# Designing a minibinder for a Mor transcription activator domain-containing protein

The target is a Mor transcription activator domain-containing protein from Candidatus Hamiltonella defensa.

Target sequence: MFKGGFILPNLLQEMTDVLGPALTYKLGQSMGGARVYVPKKIQADDPLGLLLGGQDAERLCAHYAGNVLDLPSKYFFRAVRNHHIRQEYHSGTLTGSRADHLALKYGLSRRQVLNVVRQQCHFD

Starting binder: MSDSEHELMVNAKLNIIVRAFERGNEKKIKKAIKRLRKFVKKENVKKSIIKRAMNEFSDPIDEFSEENLELLKDIIRSQ

All structures and binding outcomes here are computed predictions, not laboratory measurements.

## Trial 1: p.Glu7Val

Q: Does p.Glu7Val, in the binder's first helix, enhance binding relative to the template (the best design so far, here the starting binder)?

A: No, predicted binding is essentially unaltered, and the template stays. Glutamate and valine both rest against target His83, so the negative charge appears dispensable here.

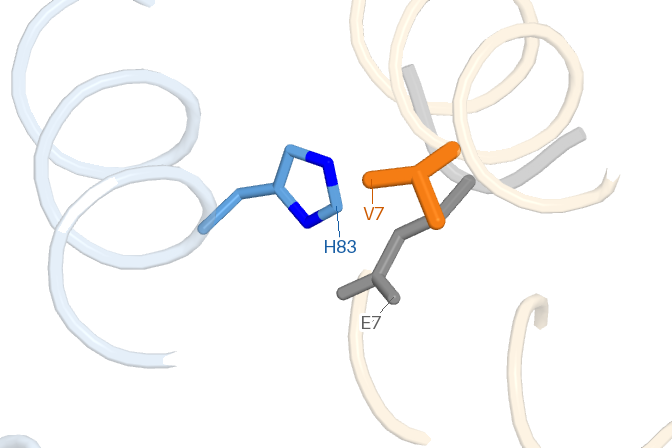
Binder p.Glu7Val beside target His83, with the old side chain gray, the new one orange and target residues blue. The close-ups each come from a single predicted structure, whose polar contacts are dashed; the text counts only contacts that most of the models share.

## Trial 2: p.Asn55Ser

Q: Does p.Asn55Ser, in the third helix, represent an improvement in binding?

A: Yes, a large predicted improvement, and this design becomes the template. Serine keeps asparagine's contact with target Cys121 and adds a hydrogen bond to the backbone of target His122. Binder Arg52 also gains contact with Cys121 and a hydrogen bond to the backbone of target Gln119. The smaller side chain plausibly lets this target loop settle closer to the helix.

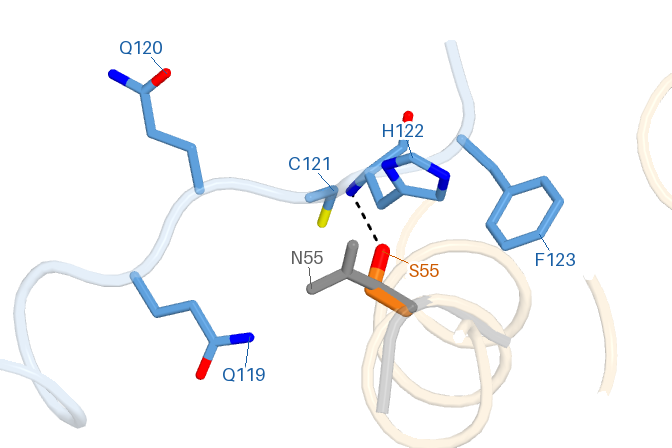
Binder p.Asn55Ser with the target loop from Gln119 to Phe123.

## Trial 3: p.Asn11Ile

Q: What does p.Asn11Ile, in the first helix, do to the interaction?

A: It is predicted to tighten it, and Ile11 is carried forward. Both side chains lie against target Phe76 and Ala79, but isoleucine probably suits this nonpolar patch better than an amide that needs hydrogen-bond partners. Elsewhere, binder Ser58 gains contact with target Phe123, while binder Arg52 loses its bond to target Gln119.

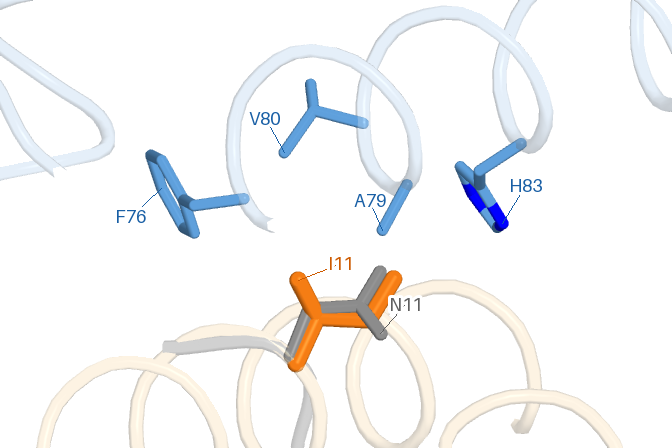
Binder p.Asn11Ile with target Phe76, Ala79, Val80 and His83.

## Trial 4: p.Arg52Gln

Q: Suppose p.Arg52Gln is introduced into the third helix. What happens to binding?

A: Little change is expected, so the template keeps arginine. Binder Arg52 sits near target Arg86, another positive charge, whereas neutral glutamine only grazes Arg86 and Cys121. Any relief from repulsion may be small, or offset by binder Arg19 losing a hydrogen bond to the backbone of target Leu71.

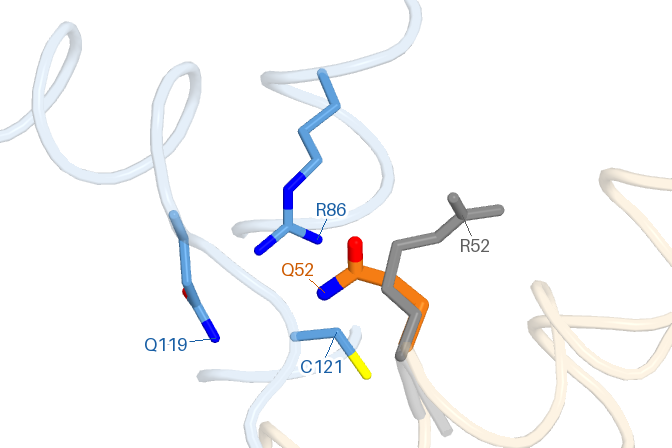
Binder p.Arg52Gln with target Arg86, Gln119 and Cys121.

## Trial 5: p.Ile11His

Q: True or false: p.Ile11His strengthens binding.

A: False; predicted binding gets much weaker, and Ile11 stays. Histidine still meets target Phe76 and Ala79, though binder Ser58 loses touch with target Phe123. As with asparagine, polar atoms probably sit poorly on this hydrophobic patch, and the rigid ring may also fit awkwardly. Touching the same neighbors does not guarantee the same result.

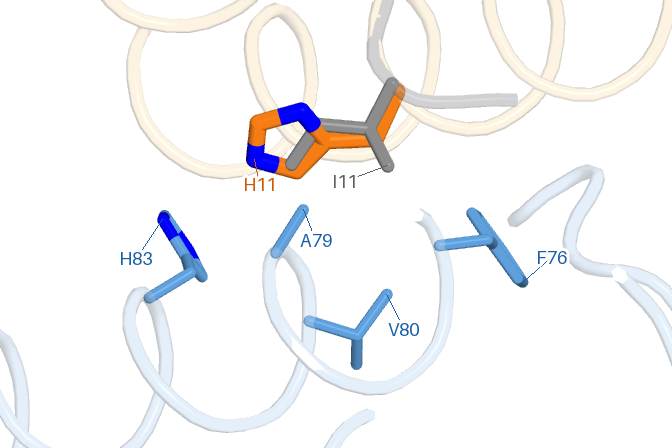
Binder p.Ile11His with target Phe76, Ala79, Val80 and His83.

## Trial 6: p.Ile76Val

Q: How does p.Ile76Val, in the fourth helix, fare against the template?

A: About equally in the prediction, and it is not kept. Binder Ile76 merely brushes target Phe123, and the shorter valine makes no lasting contact with the target. So marginal a touch apparently contributes little.

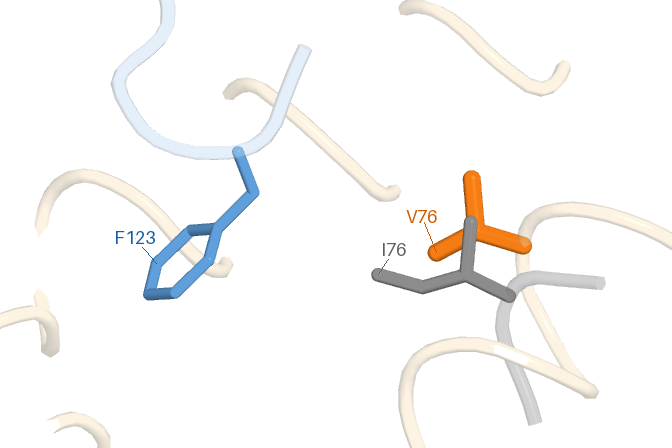
Binder p.Ile76Val near target Phe123.

## Trial 7: p.Phe57Tyr

Q: Does p.Phe57Tyr, in the third helix, enhance binding?

A: No, modelled binding is about the same, and Phe57 remains. Phenylalanine nestles against target Tyr75, Phe76 and Ala79. Tyrosine keeps the aromatic neighbors but loses Ala79, and its added hydroxyl finds no hydrogen-bond partner on the target.

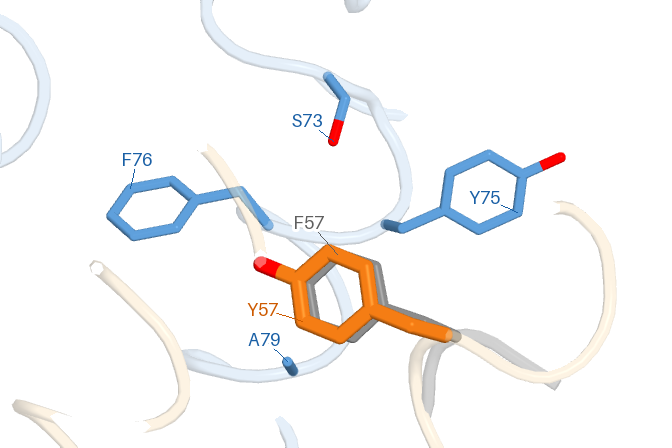
Binder p.Phe57Tyr with target Ser73, Tyr75, Phe76 and Ala79.

## Trial 8: p.Phe57Met

Q: Is p.Phe57Met an improvement?

A: No; predicted binding is neither better nor worse, and the template stands. Methionine covers target Tyr75, Phe76 and Ala79 just as phenylalanine does, while some polar contacts elsewhere come and go. Together with the tyrosine result, this suggests that a sizeable, mostly nonpolar side chain suffices, with or without a ring.

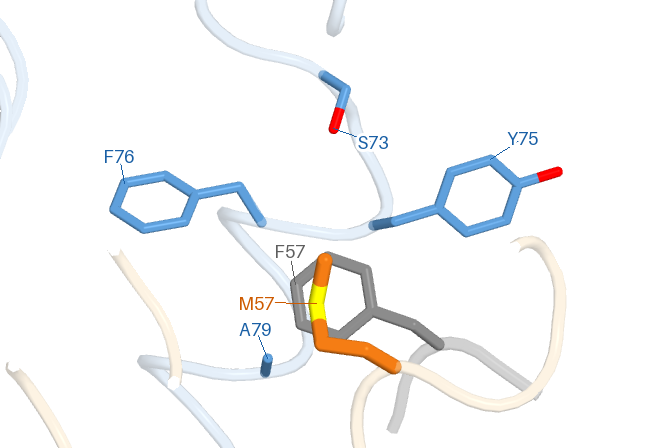
Binder p.Phe57Met with target Ser73, Tyr75, Phe76 and Ala79.

## Trial 9: p.Ser58Ala

Q: What does p.Ser58Ala, in the third helix, do to the interaction?

A: Nothing notable; the computed interaction holds, and Ser58 stays. Serine lies against target His122 and Phe123, while alanine retains just a faint contact with His122. This hydroxyl makes no hydrogen bond to the target, which may explain why removing it costs so little.

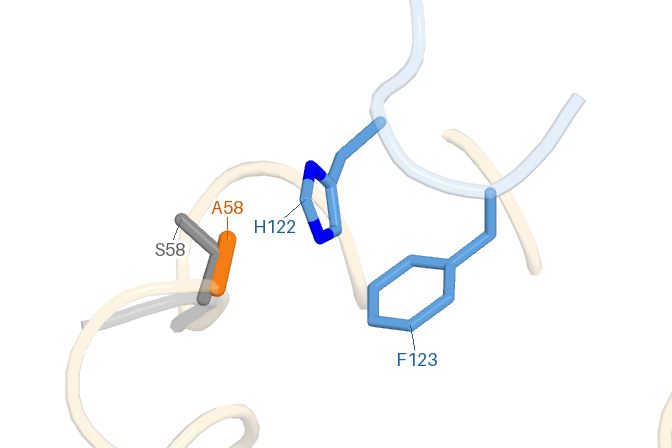
Binder p.Ser58Ala with target His122 and Phe123.

## Trial 10: p.Met9Leu

Q: Suppose the first helix receives p.Met9Leu. What happens to binding?

A: The prediction is for hardly any change, and the replacement is dropped. In this template, binder Met9 has no consistent partner on the target, whereas leucine reaches target Ile7 and Leu8. These residues near the target's N-terminus may be too mobile to reward extra hydrophobic contact.

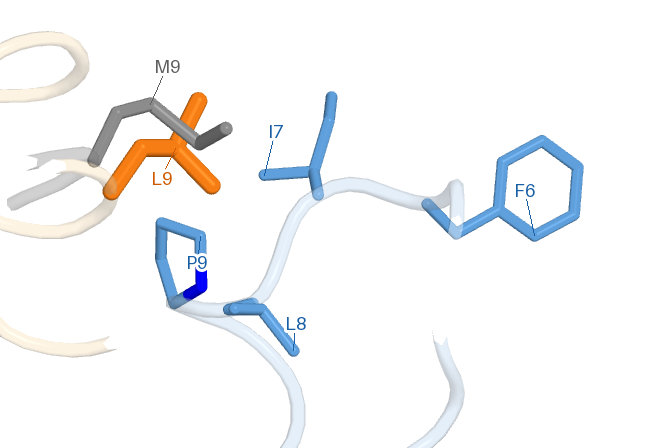
Binder p.Met9Leu with target Phe6, Ile7, Leu8 and Pro9.

## Trial 11: p.Leu8His

Q: True or false: p.Leu8His, in the first helix, strengthens binding.

A: False; binding is predicted to weaken, so Leu8 is retained. Leucine sits against target Val80 and His83, which histidine only skims, and binder Glu7 loses a hydrogen bond to His83. A flat, polar ring probably covers this part of the target helix less well than a branched hydrocarbon.

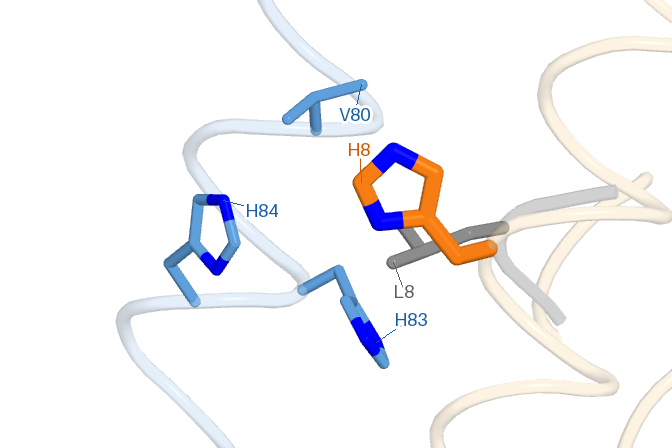
Binder p.Leu8His with target Val80, His83 and His84.

## Trial 12: p.Met54Phe

Q: How does p.Met54Phe, in the third helix, compare with the template?

A: It is predicted to fare about equally, and Met54 stays. Either side chain contacts target Phe123. With phenylalanine, binder Ile76 also settles against Phe123, but binder Ser55 loses its hydrogen bond to target His122 and binder Ser58 parts from both target residues. The ring seems to redistribute contact with this loop without improving it.

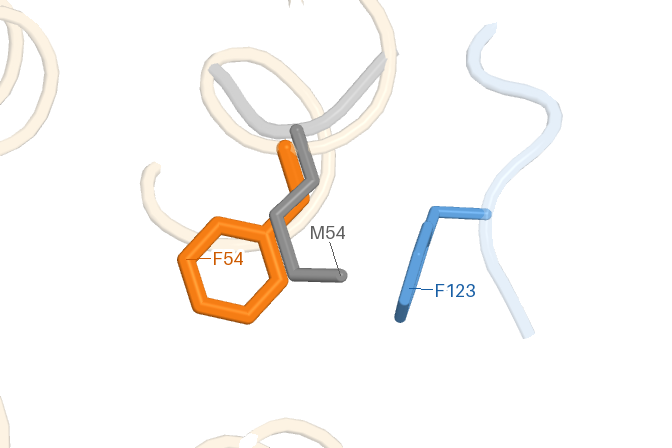
Binder p.Met54Phe with target Phe123.

## Trial 13: p.Ser55Thr and p.Asp62Trp

Q: Do p.Ser55Thr and p.Asp62Trp, both in the third helix, together enhance binding?

A: No, computed binding is essentially unaltered, and neither is kept. Threonine preserves the hydrogen bond to the backbone of target His122 and also touches target Gln119 and Cys121. Tryptophan leans on target Phe123, where aspartate only grazed His122. Binder Lys51 gains a salt bridge to target Asp124, while binder Ser58 loses His122. The added contacts bring no net gain, and the pair's separate effects are unknown.

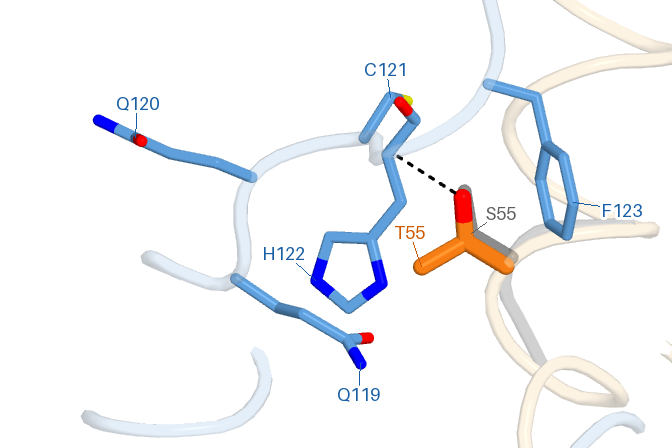
Binder p.Ser55Thr with the target loop from Gln119 to Phe123.

## Trial 14: p.Asp59Glu

Q: Does p.Asp59Glu, in the third helix, represent an improvement?

A: Yes, a predicted improvement, and Glu59 joins the template. Glutamate keeps aspartate's contact with target Tyr75 and adds a salt bridge to target Arg78. The charge is unchanged, so the likely benefit is reach: an extra methylene brings the carboxylate to the arginine. Binder Lys51 also forms a salt bridge with target Asp124.

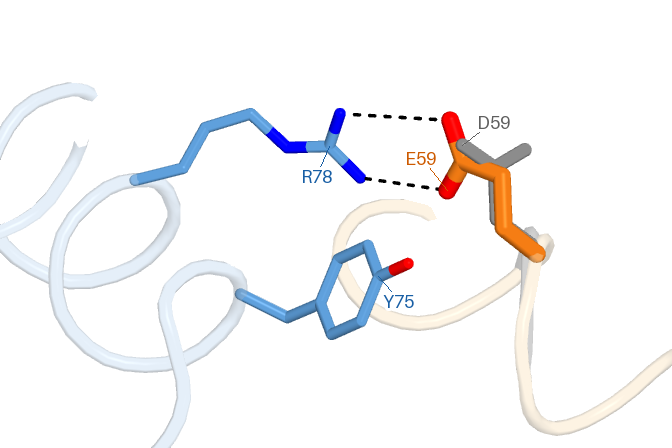
Binder p.Asp59Glu with target Tyr75 and Arg78.

## Trial 15: p.Met54Ile and p.Glu56Phe

Q: What do p.Met54Ile and p.Glu56Phe, both in the third helix, do to the interaction?

A: They are predicted to loosen it greatly, and the template is unchanged. Isoleucine keeps methionine's contact with target Phe123. Phe56 lies against target Ala79, Asn82, His83 and Arg86 and retains the backbone hydrogen bond to Arg78, but forfeits glutamate's salt bridges to Arg78 and Arg86 and its hydrogen bond to Asn82. Binder Ser55 also loses its bond to target His122. Removing an acid from between arginines is a plausible cause, although neither replacement is tested alone.

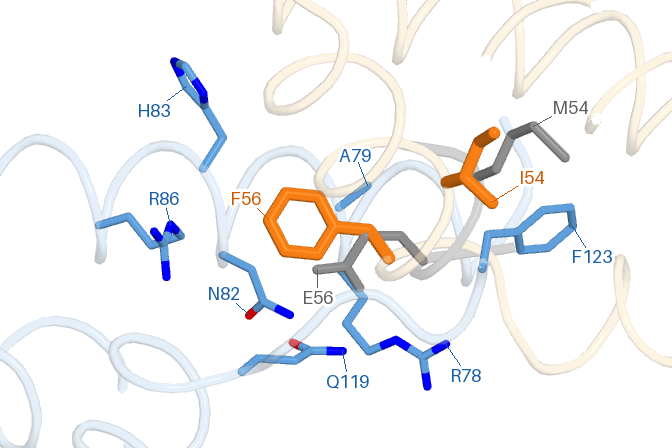
Binder p.Glu56Phe and p.Met54Ile with target Arg78, Ala79, Asn82, His83, Arg86, Gln119 and Phe123.

## Trial 16: p.Asn15Asp and p.Arg52Gln

Q: Suppose p.Asn15Asp, in the first helix, is combined with p.Arg52Gln. What happens to binding?

A: It is expected to improve, and both replacements enter the template. Aspartate keeps asparagine's hydrogen bonds to the backbone and side chain of target Ser73 and its contact with Phe76, and adds contact with Pro72. Gln52 removes a positive charge beside target Arg86. The gain comes even though binder Lys51 loses its salt bridge and binder Ser55 its hydrogen bond.

Because p.Arg52Gln alone makes little difference in trial 4, Asp15 is the likelier contributor, perhaps because a carboxylate accepts stronger hydrogen bonds. That comparison uses an earlier template, however, and a joint effect remains possible.

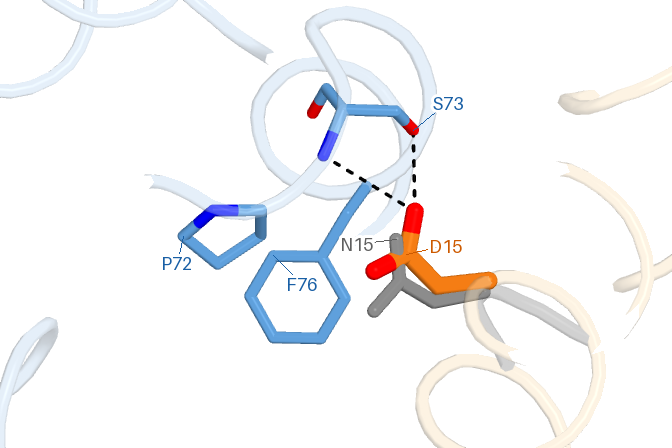
Binder p.Asn15Asp with target Pro72, Ser73 and Phe76.

## Trial 17: p.Lys51Arg

Q: True or false: p.Lys51Arg, in the third helix, strengthens binding.

A: False; predicted binding is essentially unchanged, and Lys51 stays. Both residues touch target Cys121 and Asp124, and arginine also contacts target Phe123 and hydrogen-bonds to its backbone. A bond between a flexible side chain and the target's very tail may be worth little.

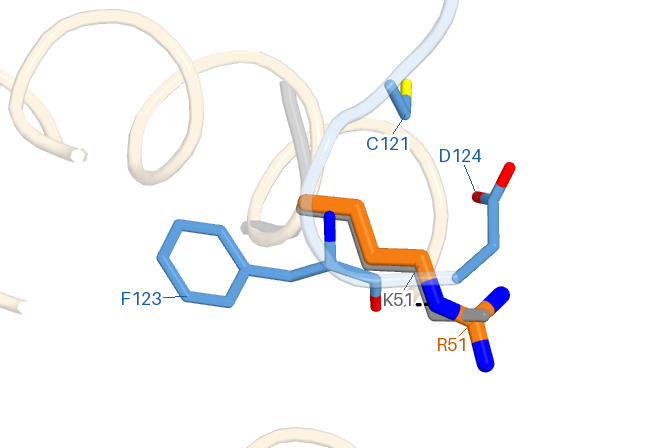
Binder p.Lys51Arg with target Cys121, Phe123 and Asp124.

## Trial 18: p.Glu5Asp

Q: How does p.Glu5Asp, early in the first helix, fare against the template?

A: About equally by prediction, so it is not adopted. Binder Glu5 has no persistent target contact here, while aspartate touches target Ile7; elsewhere, binder Phe57 slips off target Ala79. An acid against a hydrocarbon side chain presumably offers little.

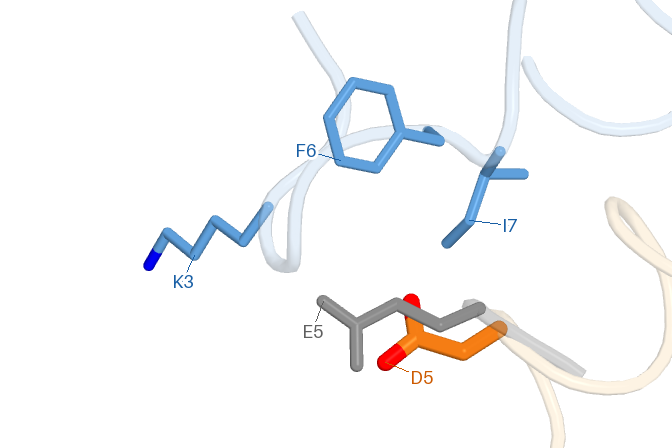
Binder p.Glu5Asp with target Lys3, Phe6 and Ile7.

## The final design

The best design is the template from trial 16, carrying p.Asn11Ile, p.Asn15Asp, p.Arg52Gln, p.Asn55Ser and p.Asp59Glu. It is predicted to bind far better than the starting binder, and its interface is modelled with confidence.

Final binder: MSDSEHELMVIAKLDIIVRAFERGNEKKIKKAIKRLRKFVKKENVKKSIIKQAMSEFSEPIDEFSEENLELLKDIIRSQ

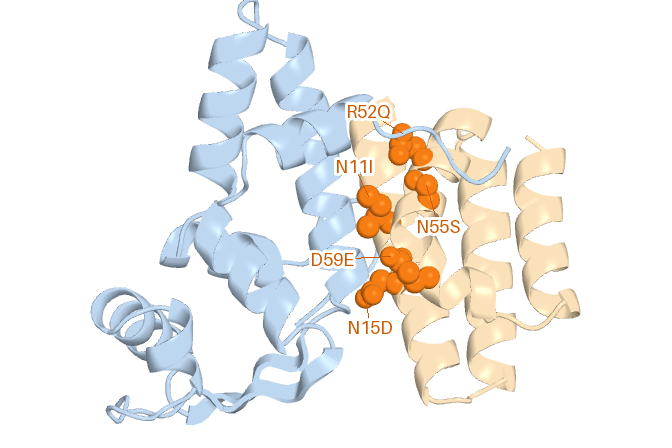
The final complex, with the target pale blue, the binder pale orange and side chains that differ from the start as orange spheres.

## What this target wants from a binder

The predictions favor nonpolar cover for the target surface formed by Tyr75, Phe76, Ala79 and Val80. Binder Leu8 and Ile11 supply it from the first helix, and Phe57 from the third, where methionine or tyrosine serves about as well.

Around that patch, they favor acids with suitable reach: binder Glu56 between target Arg78 and Arg86, Glu59 extending to Arg78, and probably Asp15 at target Ser73. Against the target's C-terminal loop, small Ser55 is strongly preferred to asparagine, although its hydrogen bond does not persist in the final design. Binder Met54, Ser58 and Ile61 cover target Phe123.

The predictions argue against histidine at binder positions 8 and 11 and, less certainly, against trading Glu56 for a hydrophobic ring. Extra contacts with the target's ends, from binder positions 5, 9, 51 or 62, bring no predicted gain in the variants tried.